Q: The target is a thioredoxin-like fold domain-containing protein from Sphingobacterium.

Target sequence: MVFSESLPRKGEIMLVFYDPGCSHCQELAQEISTNLNKFTDTSIYFICMQDKAHIKGFINMFGKSLSGQPNVSFWRDPGTEFFEKFLPDNYPATYFYDAASRTLIRSLQGESTISAMF

Starting nanobody, numbered sequentially: QVKLEESGGGLVQAGGSLRLSCAASERISDYFAFAWFRQAPGAEREFVAVIGWFNGITYYADSVKGRFTISRDNAKVTVYLQMNNLKREDTAVYFCAVDEFDIITTSEEDYDYWGQGTQVTVSS

The two are predicted to dock like this:
Amino acid sequence: MVFSESLPRKGEIMLVFYDPGCSHCQELAQEISTNLNKFTDTSIYFICMQDKAHIKGFINMFGKSLSGQPNVSFWRDPGTEFFEKFLPDNYPATYFYDAASRTLIRSLQGESTISAMF
Amino acid sequence: QVKLEESGGGLVQAGGSLRLSCAASERISDYFAFAWFRQAPGAEREFVAVIGWFNGITYYADSVKGRFTISRDNAKVTVYLQMNNLKREDTAVYFCAVDEFDIITTSEEDYDYWGQGTQVTVSS
Repeated sequence: MVFSESLPRKGEIMLVFYDPGCSHCQELAQEISTNLNKFTDTSIYFICMQDKAHIKGFINMFGKSLSGQPNVSFWRDPGTEFFEKFLPDNYPATYFYDAASRTLIRSLQGESTISAMF
Repeated sequence: QVKLEESGGGLVQAGGSLRLSCAASERISDYFAFAWFRQAPGAEREFVAVIGWFNGITYYADSVKGRFTISRDNAKVTVYLQMNNLKREDTAVYFCAVDEFDIITTSEEDYDYWGQGTQVTVSS
């Protein structure tokens, strides 16, 4: 379940559905990496359907600074947990929730810049 | 080369509690994940719980939510599974597993190192 008890109750929750081979996803990861100070109140969840080797490659090439951040996590979903519920059409698909209320604030698809997120 | 040793299994009455421990022989990296899986007789091994070592993020199988708690001790490189309100269907061999990269996953094929398992038997 996307909204388990372990998810934060403060700030925003940002779910990023991505594919490691997608150039916009790669650009978004790099944009977030260089602007981490703008996400201090946001818990960021990168969610990918591809296998672990592809995810590791993506992190090492485009998101290396993200893996050491306490507010960033990487998840593998083979399609039965998150993807069935969100059904994203265009990657990256980004969903923002208020953590306290667990309600959707906004969503973006195909967007690789952080300026569209504020 | 990482070895995982589970402990804390045993026989317990339904409604009771057990705490499993899994100690790693050494740290793999700064960013890894610990998981518990279980296998009942005649069944496929199934996911129970996972914790990301660095960030402490947890995820649970639906069958154990609210009853099981996964936790960690950074100093001992040890993960725990607190199992409360145990049911007969919780009877299984419980395995500790480690993913050498901090990726939260429920798929057993993503875990690099495995313990030998500890038996949990729940009687009525």

A: All structures and outcomes here are computed, and no experiment backs the statements about binding.

Q: What does Ile104→Gly/Glu109→Lys do in the nanobody's CDR3?

A: Predicted binding is weaker, so the starting design remains the parent sequence. Gly104 keeps the backbone hydrogen bonds to the target strand at Phe74 and Arg76, but has no side chain to rest on Trp75. Lys109 turns a salt bridge with target Arg76 into a meeting of positive charges. Either change could be responsible.

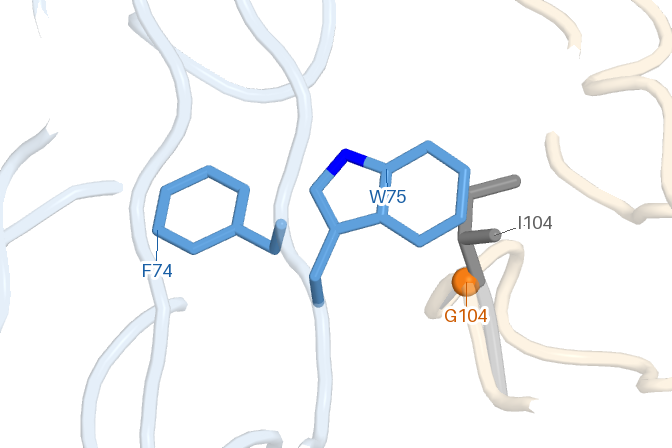
Ile104→Gly beside target Phe74 and Trp75, with the old side chain gray, the new residue orange and the target blue. In every panel, a dashed line is a polar contact in that particular model; the text counts only contacts that most of the models share.

Q: And Phe101→Val/Ile103→Leu, in the same loop?

A: The modelled interface improves, and both replacements enter the parent sequence. Along the target helix, Phe101 lies against Lys56 and Ile59, whereas Val101 meets Lys52 and Lys56. Leu103 keeps isoleucine's contacts with target Lys52, Ile55 and Trp75 and adds Phe74 and Arg76. Its shape may fit better between helix and strand, though the pair shares the credit.

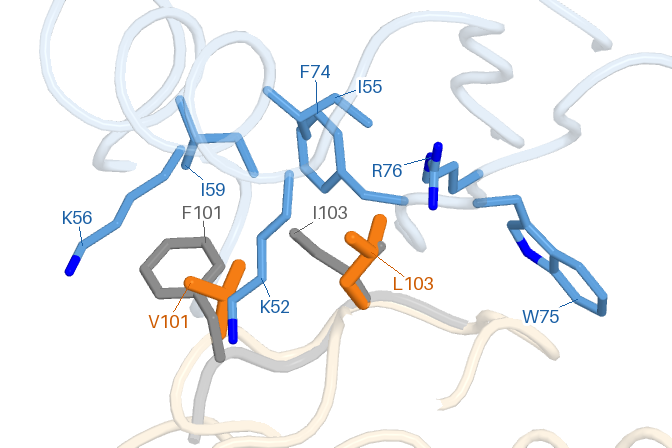
Phe101→Val/Ile103→Leu with target Lys52, Ile55, Lys56, Ile59 and Phe74 to Arg76.

Q: What follows from Tyr31→Asn/Asp110→Gly?

A: A large predicted loss, and the pair is dropped. In CDR1, Tyr31 covers target loop residues Ser67 and Gly68; Asn31 only hydrogen-bonds to the Ser67 backbone. In CDR3, Gly110 keeps a backbone hydrogen bond to target Lys52 but gives up aspartate's packing and its salt bridge with Arg76. New contacts from binder Ile57 and Thr105 apparently cannot compensate.

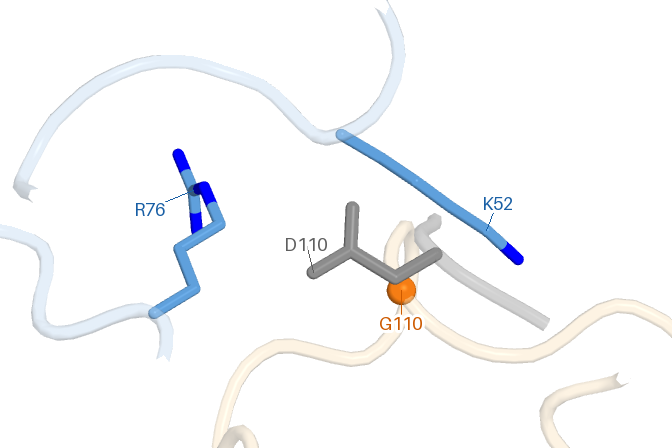
Asp110→Gly near target Lys52 and Arg76.

Q: How does Thr105→Tyr/Asp110→Arg fare in CDR3?

A: It is predicted to be severely damaging, leaving the parent sequence unchanged. Thr105 only grazes target Arg76, while Asp110 sits against Lys52 and Arg76. An arginine there would plausibly be repelled by both, but the variant cannot be placed reliably, so its contacts are unknown.

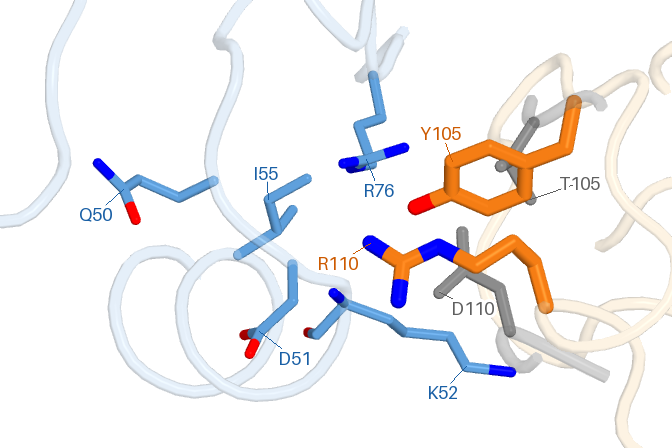
Thr105→Tyr/Asp110→Arg with target Lys52, Ile55 and Arg76.

Q: What about Tyr31→His/Thr58→Arg?

A: The modelled interface deteriorates, and neither is kept. The smaller His31 ring reaches target Gly68 but not Ser67, and binder Asn55 leaves target Pro70. In CDR2, Arg58 preserves threonine's backbone hydrogen bond to target Ser6, with no added contact. Thinner coverage of the target loop may explain the result.

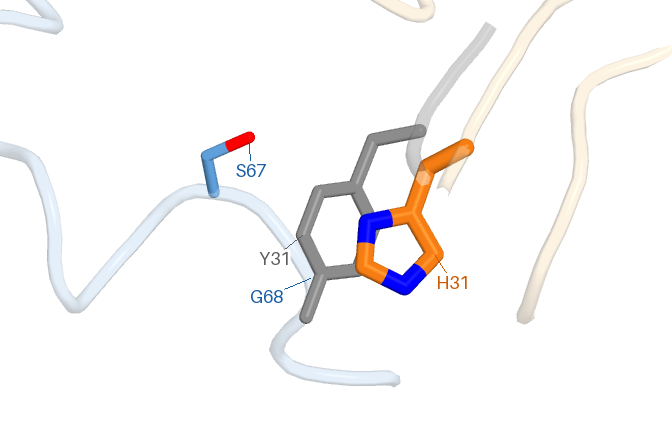
Tyr31→His beside target Ser67 and Gly68.

Q: The next step is Tyr31→Phe/Leu103→Phe. What happens?

A: Predicted binding is much weaker, so the parent sequence stands. Phe31 touches target Ser67 but loses Gly68. Phe103 holds target Lys52, Phe74 and Arg76 but loses Ile55 and Trp75, suggesting that a flat, rigid ring fits this space less well than leucine.

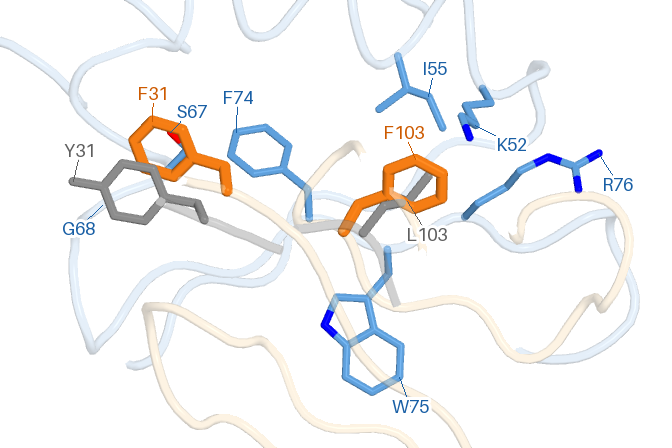
Tyr31→Phe/Leu103→Phe with target Ile55, Ser67, Gly68 and Trp75.

Q: What does Ser107→Ala do alone?

A: It brings a large predicted loss and is set aside. This CDR3 residue goes from brushing target Arg76 and Pro78 to packing against them. Elsewhere, however, binder Tyr31 and Asn55 lose their packing on the target loop at Ser67, Gly68 and Pro70. The local contacts do not explain those distant effects.

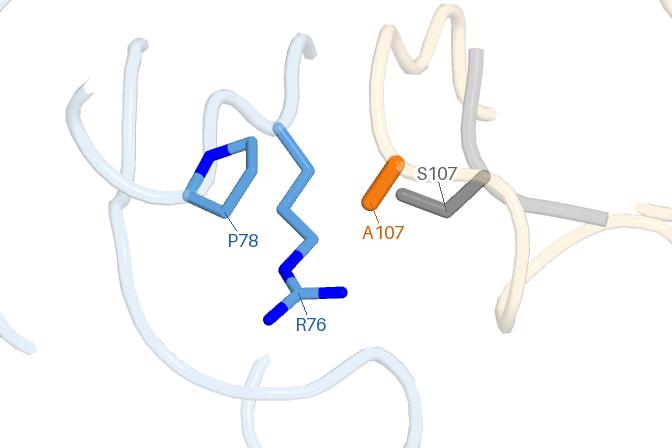
Ser107→Ala near target Arg76 and Pro78.

Q: And Ile104→Thr?

A: Predicted binding is weaker, and isoleucine stays. Thr104 keeps both the backbone pairing with target Phe74 and Arg76 and the contact with Trp75, so no missing contact explains this. A smaller, more polar side chain may simply be a poorer partner for the tryptophan ring.

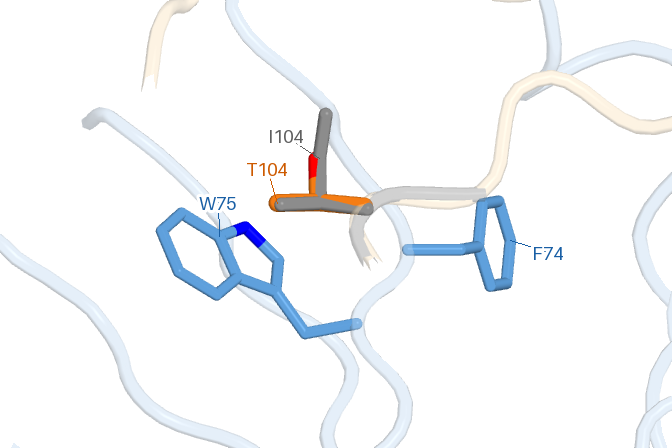
Ile104→Thr beside target Phe74 and Trp75.

Q: What is the effect of Glu100→Gly in CDR3?

A: The modelled interface deteriorates, so Glu100 remains. It only skims target Lys52, and glycine makes no lasting contact. Losing a negative charge near the target's lysines, or loosening the loop, could account for the difference.

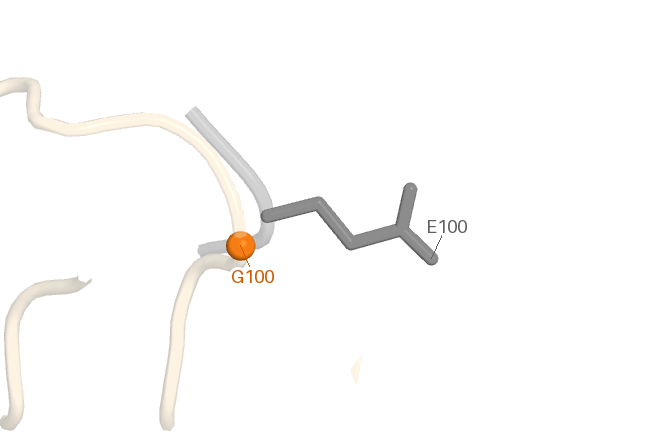
Glu100→Gly, with no target residue close enough to be drawn.

Q: How about Phe54→Ala in CDR2?

A: This is predicted to be advantageous, and Ala54 joins the parent sequence. Phenylalanine lies against target Gly68 and Pro70; alanine keeps only Pro70. Meanwhile, binder Glu100 gains a salt bridge with target Lys56. Removing the ring may let the nanobody settle more favorably.

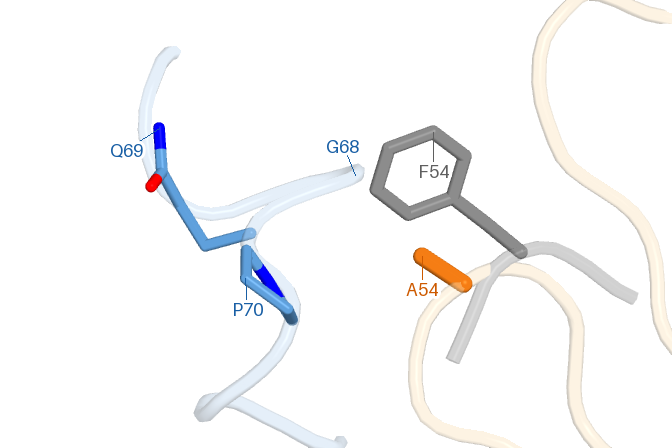
Phe54→Ala beside target Gly68, Gln69 and Pro70.

Q: What comes of Ile104→Phe/Glu109→Leu?

A: Predicted binding is far weaker, and both are discarded. Phe104 still touches target Trp75, but the backbone pairing with Phe74 and Arg76 disappears, and binder Tyr59 and Leu103 lose Trp75. The bulky ring may push the strands apart. Uncharged Leu109 also forfeits the salt bridge with target Arg76.

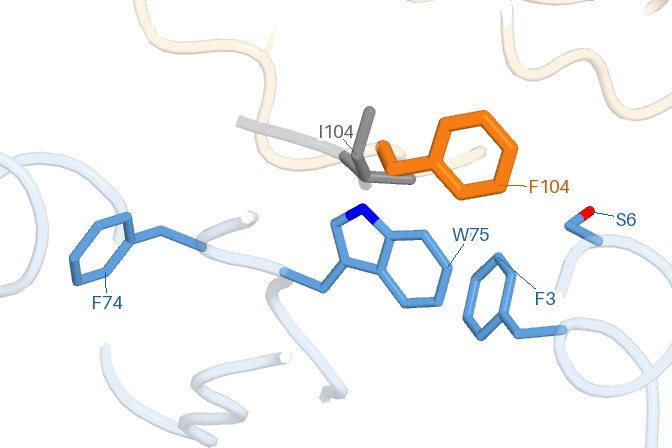
Ile104→Phe with target Phe3, Ser6, Phe74 and Trp75.

Q: What about Asp99→Asn/Ser107→Ala in CDR3?

A: A predicted gain, and both pass into the parent sequence. Asn99 trades a salt bridge with target Lys52 for a hydrogen bond and packing, and binder Trp53 now reaches target Gly68. Ala107, like the serine, scarcely meets target Arg76. Since Ala107 alone is damaging in an earlier parent sequence, Asn99 is a tempting explanation, but it is never tried alone and position 54 has also changed.

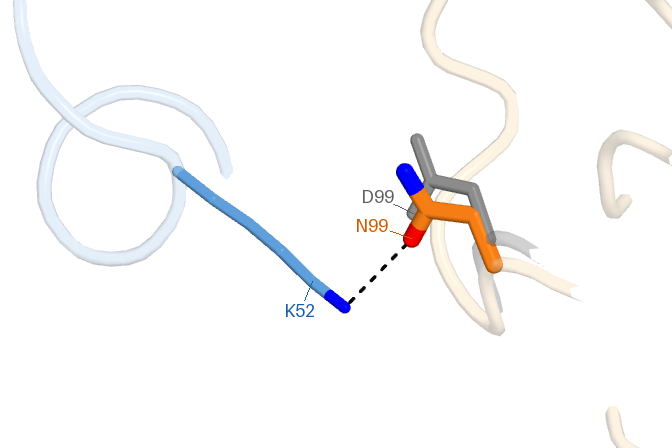
Asp99→Asn beside target Lys52.

Q: What happens with Val101→Phe/Leu103→Ile, which restores two starting residues?

A: The modelled interface deteriorates sharply, so Val101 and Leu103 stay. Phe101 exchanges target Lys52 for Ile59, and Ile103 loses target Phe74. Binder Asn99 no longer packs against target Lys52, and binder Glu100 loses its salt bridge with Lys56. The valine and leucine pair is thus favored in both backgrounds.

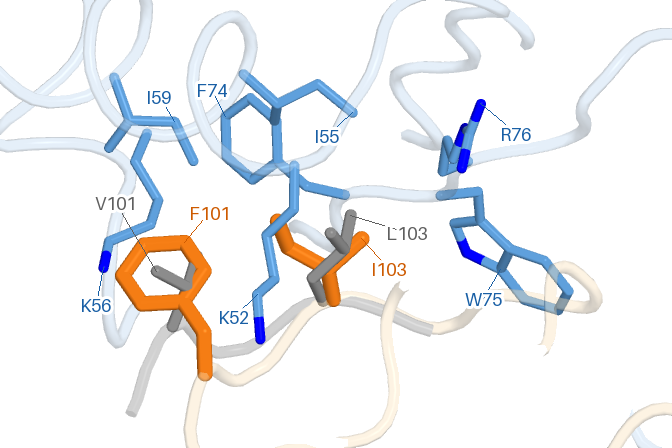
Val101→Phe/Leu103→Ile with target Lys52, Lys56, Ile59 and Phe74.

Q: And Ala54→Arg/Leu103→Val?

A: Predicted binding is much weaker, and the parent sequence holds. Ala54 by now only brushes the target loop, whereas Arg54 lies on target Gly68, which binder Trp53 loses. The shorter Val103 misses target Lys52, and the salt bridge from binder Glu100 to target Lys56 breaks. Crowding at one position and underfilling at the other may both contribute.

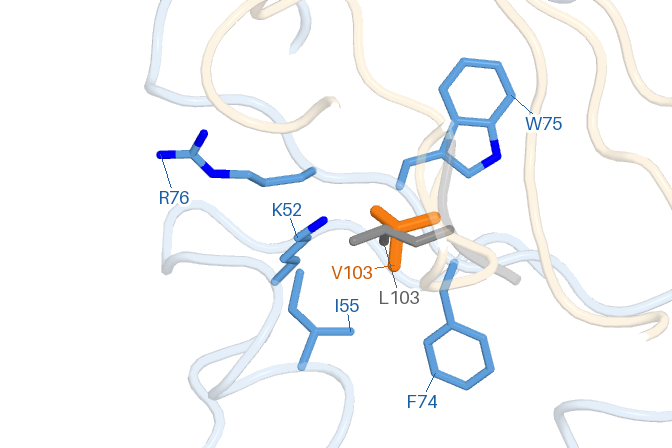
Leu103→Val with target Lys52, Ile55 and Phe74 to Arg76.

Q: How does Tyr59→Ile/Asp110→Trp turn out?

A: It is predicted to be highly damaging and is not adopted. In CDR2, Ile59 keeps target Trp75 and swaps Met1 for Val2 and Phe3, but cannot make tyrosine's hydrogen bond to Glu81. Trp110 packs widely, against target Asp51, Lys52, Ile55 and Arg76, yet loses aspartate's salt bridge and backbone hydrogen bond. The nanobody shifts position, and the extra nonpolar contact seems a poor substitute for those polar bonds.

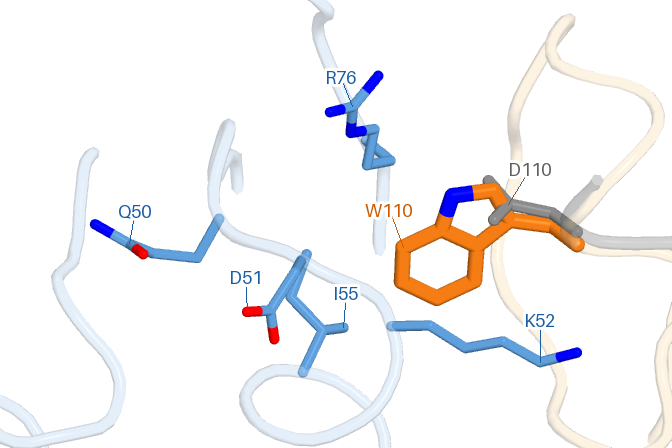
Asp110→Trp with target Asp51, Lys52, Ile55 and Arg76.

Q: What does Trp53→Arg/Leu103→Ile give?

A: A large predicted loss, so neither carries forward. In CDR2, Trp53 rests on target Gly68, while Arg53 finds no stable partner, and binder Tyr31 also leaves Ser67 and Gly68. Ile103 again misses target Phe74. The two aromatic residues may support each other against the target loop, though this step cannot isolate that effect.

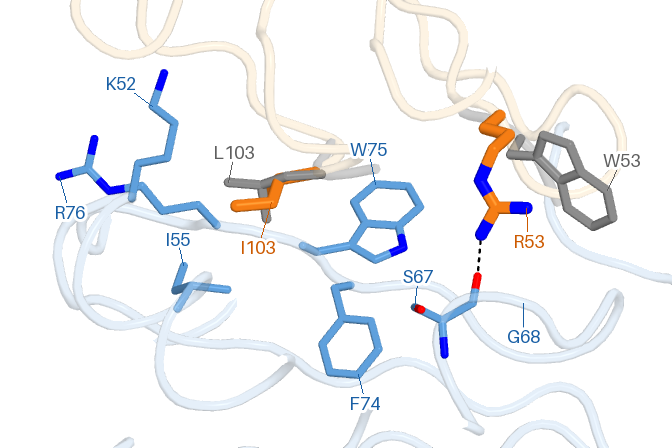
Trp53→Arg/Leu103→Ile with target Ser67, Gly68, Phe74 and Trp75.

Q: And Asn99→Glu/Leu103→Tyr?

A: The modelled interface deteriorates greatly, and the parent sequence is retained. Despite its complementary charge, Glu99 makes no lasting contact with target Lys52, which asparagine holds. Tyr103 loses target Trp75, as phenylalanine does there. The nanobody shifts, and its Tyr31 and Trp53 leave the target loop, perhaps because the ring at 103 fits poorly.

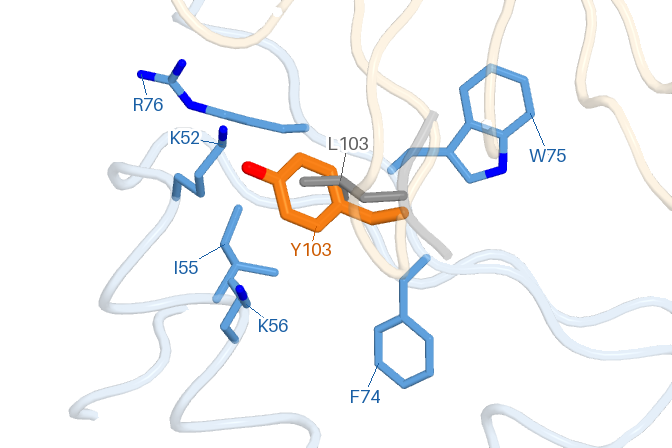
Leu103→Tyr with target Lys52, Ile55 and Phe74 to Arg76.

Q: Which design is best overall?

A: The one carrying Phe54→Ala/Asp99→Asn/Phe101→Val/Ile103→Leu/Ser107→Ala. Its predicted binding is far stronger than the starting design's, and its interface is modelled with confidence.

Final sequence: QVKLEESGGGLVQAGGSLRLSCAASERISDYFAFAWFRQAPGAEREFVAVIGWANGITYYADSVKGRFTISRDNAKVTVYLQMNNLKREDTAVYFCAVNEVDLITTAEEDYDYWGQGTQVTVSS

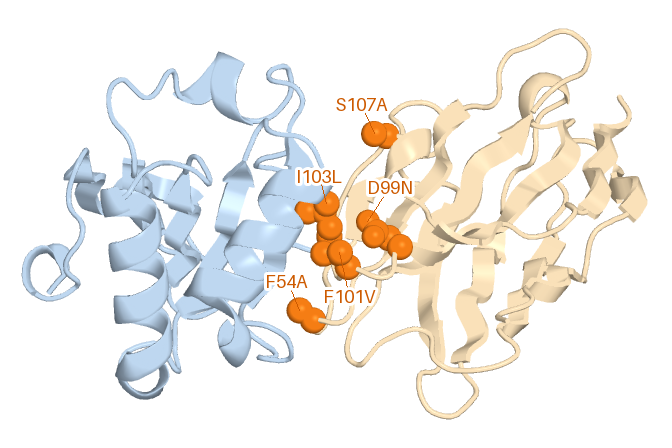
The final complex, with the target pale blue, the nanobody pale orange and side chains that differ from the start as orange spheres.

Q: What does this target want from a binder?

A: The predictions favor a CDR3 with medium-sized aliphatic side chains: Val101 against the target helix, Leu103 between helix and strand, and Ile104 on target Trp75, its backbone paired with Phe74 and Arg76. Around these, they favor acidic residues facing the target's positive charges: Glu100 for Lys56, Glu109 and Asp110 for Arg76, and Asp112 for Lys52, which neutral Asn99 also engages.

In the other binder loops, they favor aromatic Tyr31 and Trp53 against the target loop around Gly68, a small residue at 54, Ile57 against target Trp75, and Tyr59 linking target Trp75 and Glu81.

They disfavor designs with rings at binder positions 101, 103 or 104, a smaller residue at 104, or loss of the acids at 100, 109 or 110. Most of these preferences come from paired replacements, so they are firmer for the combinations than for any single residue.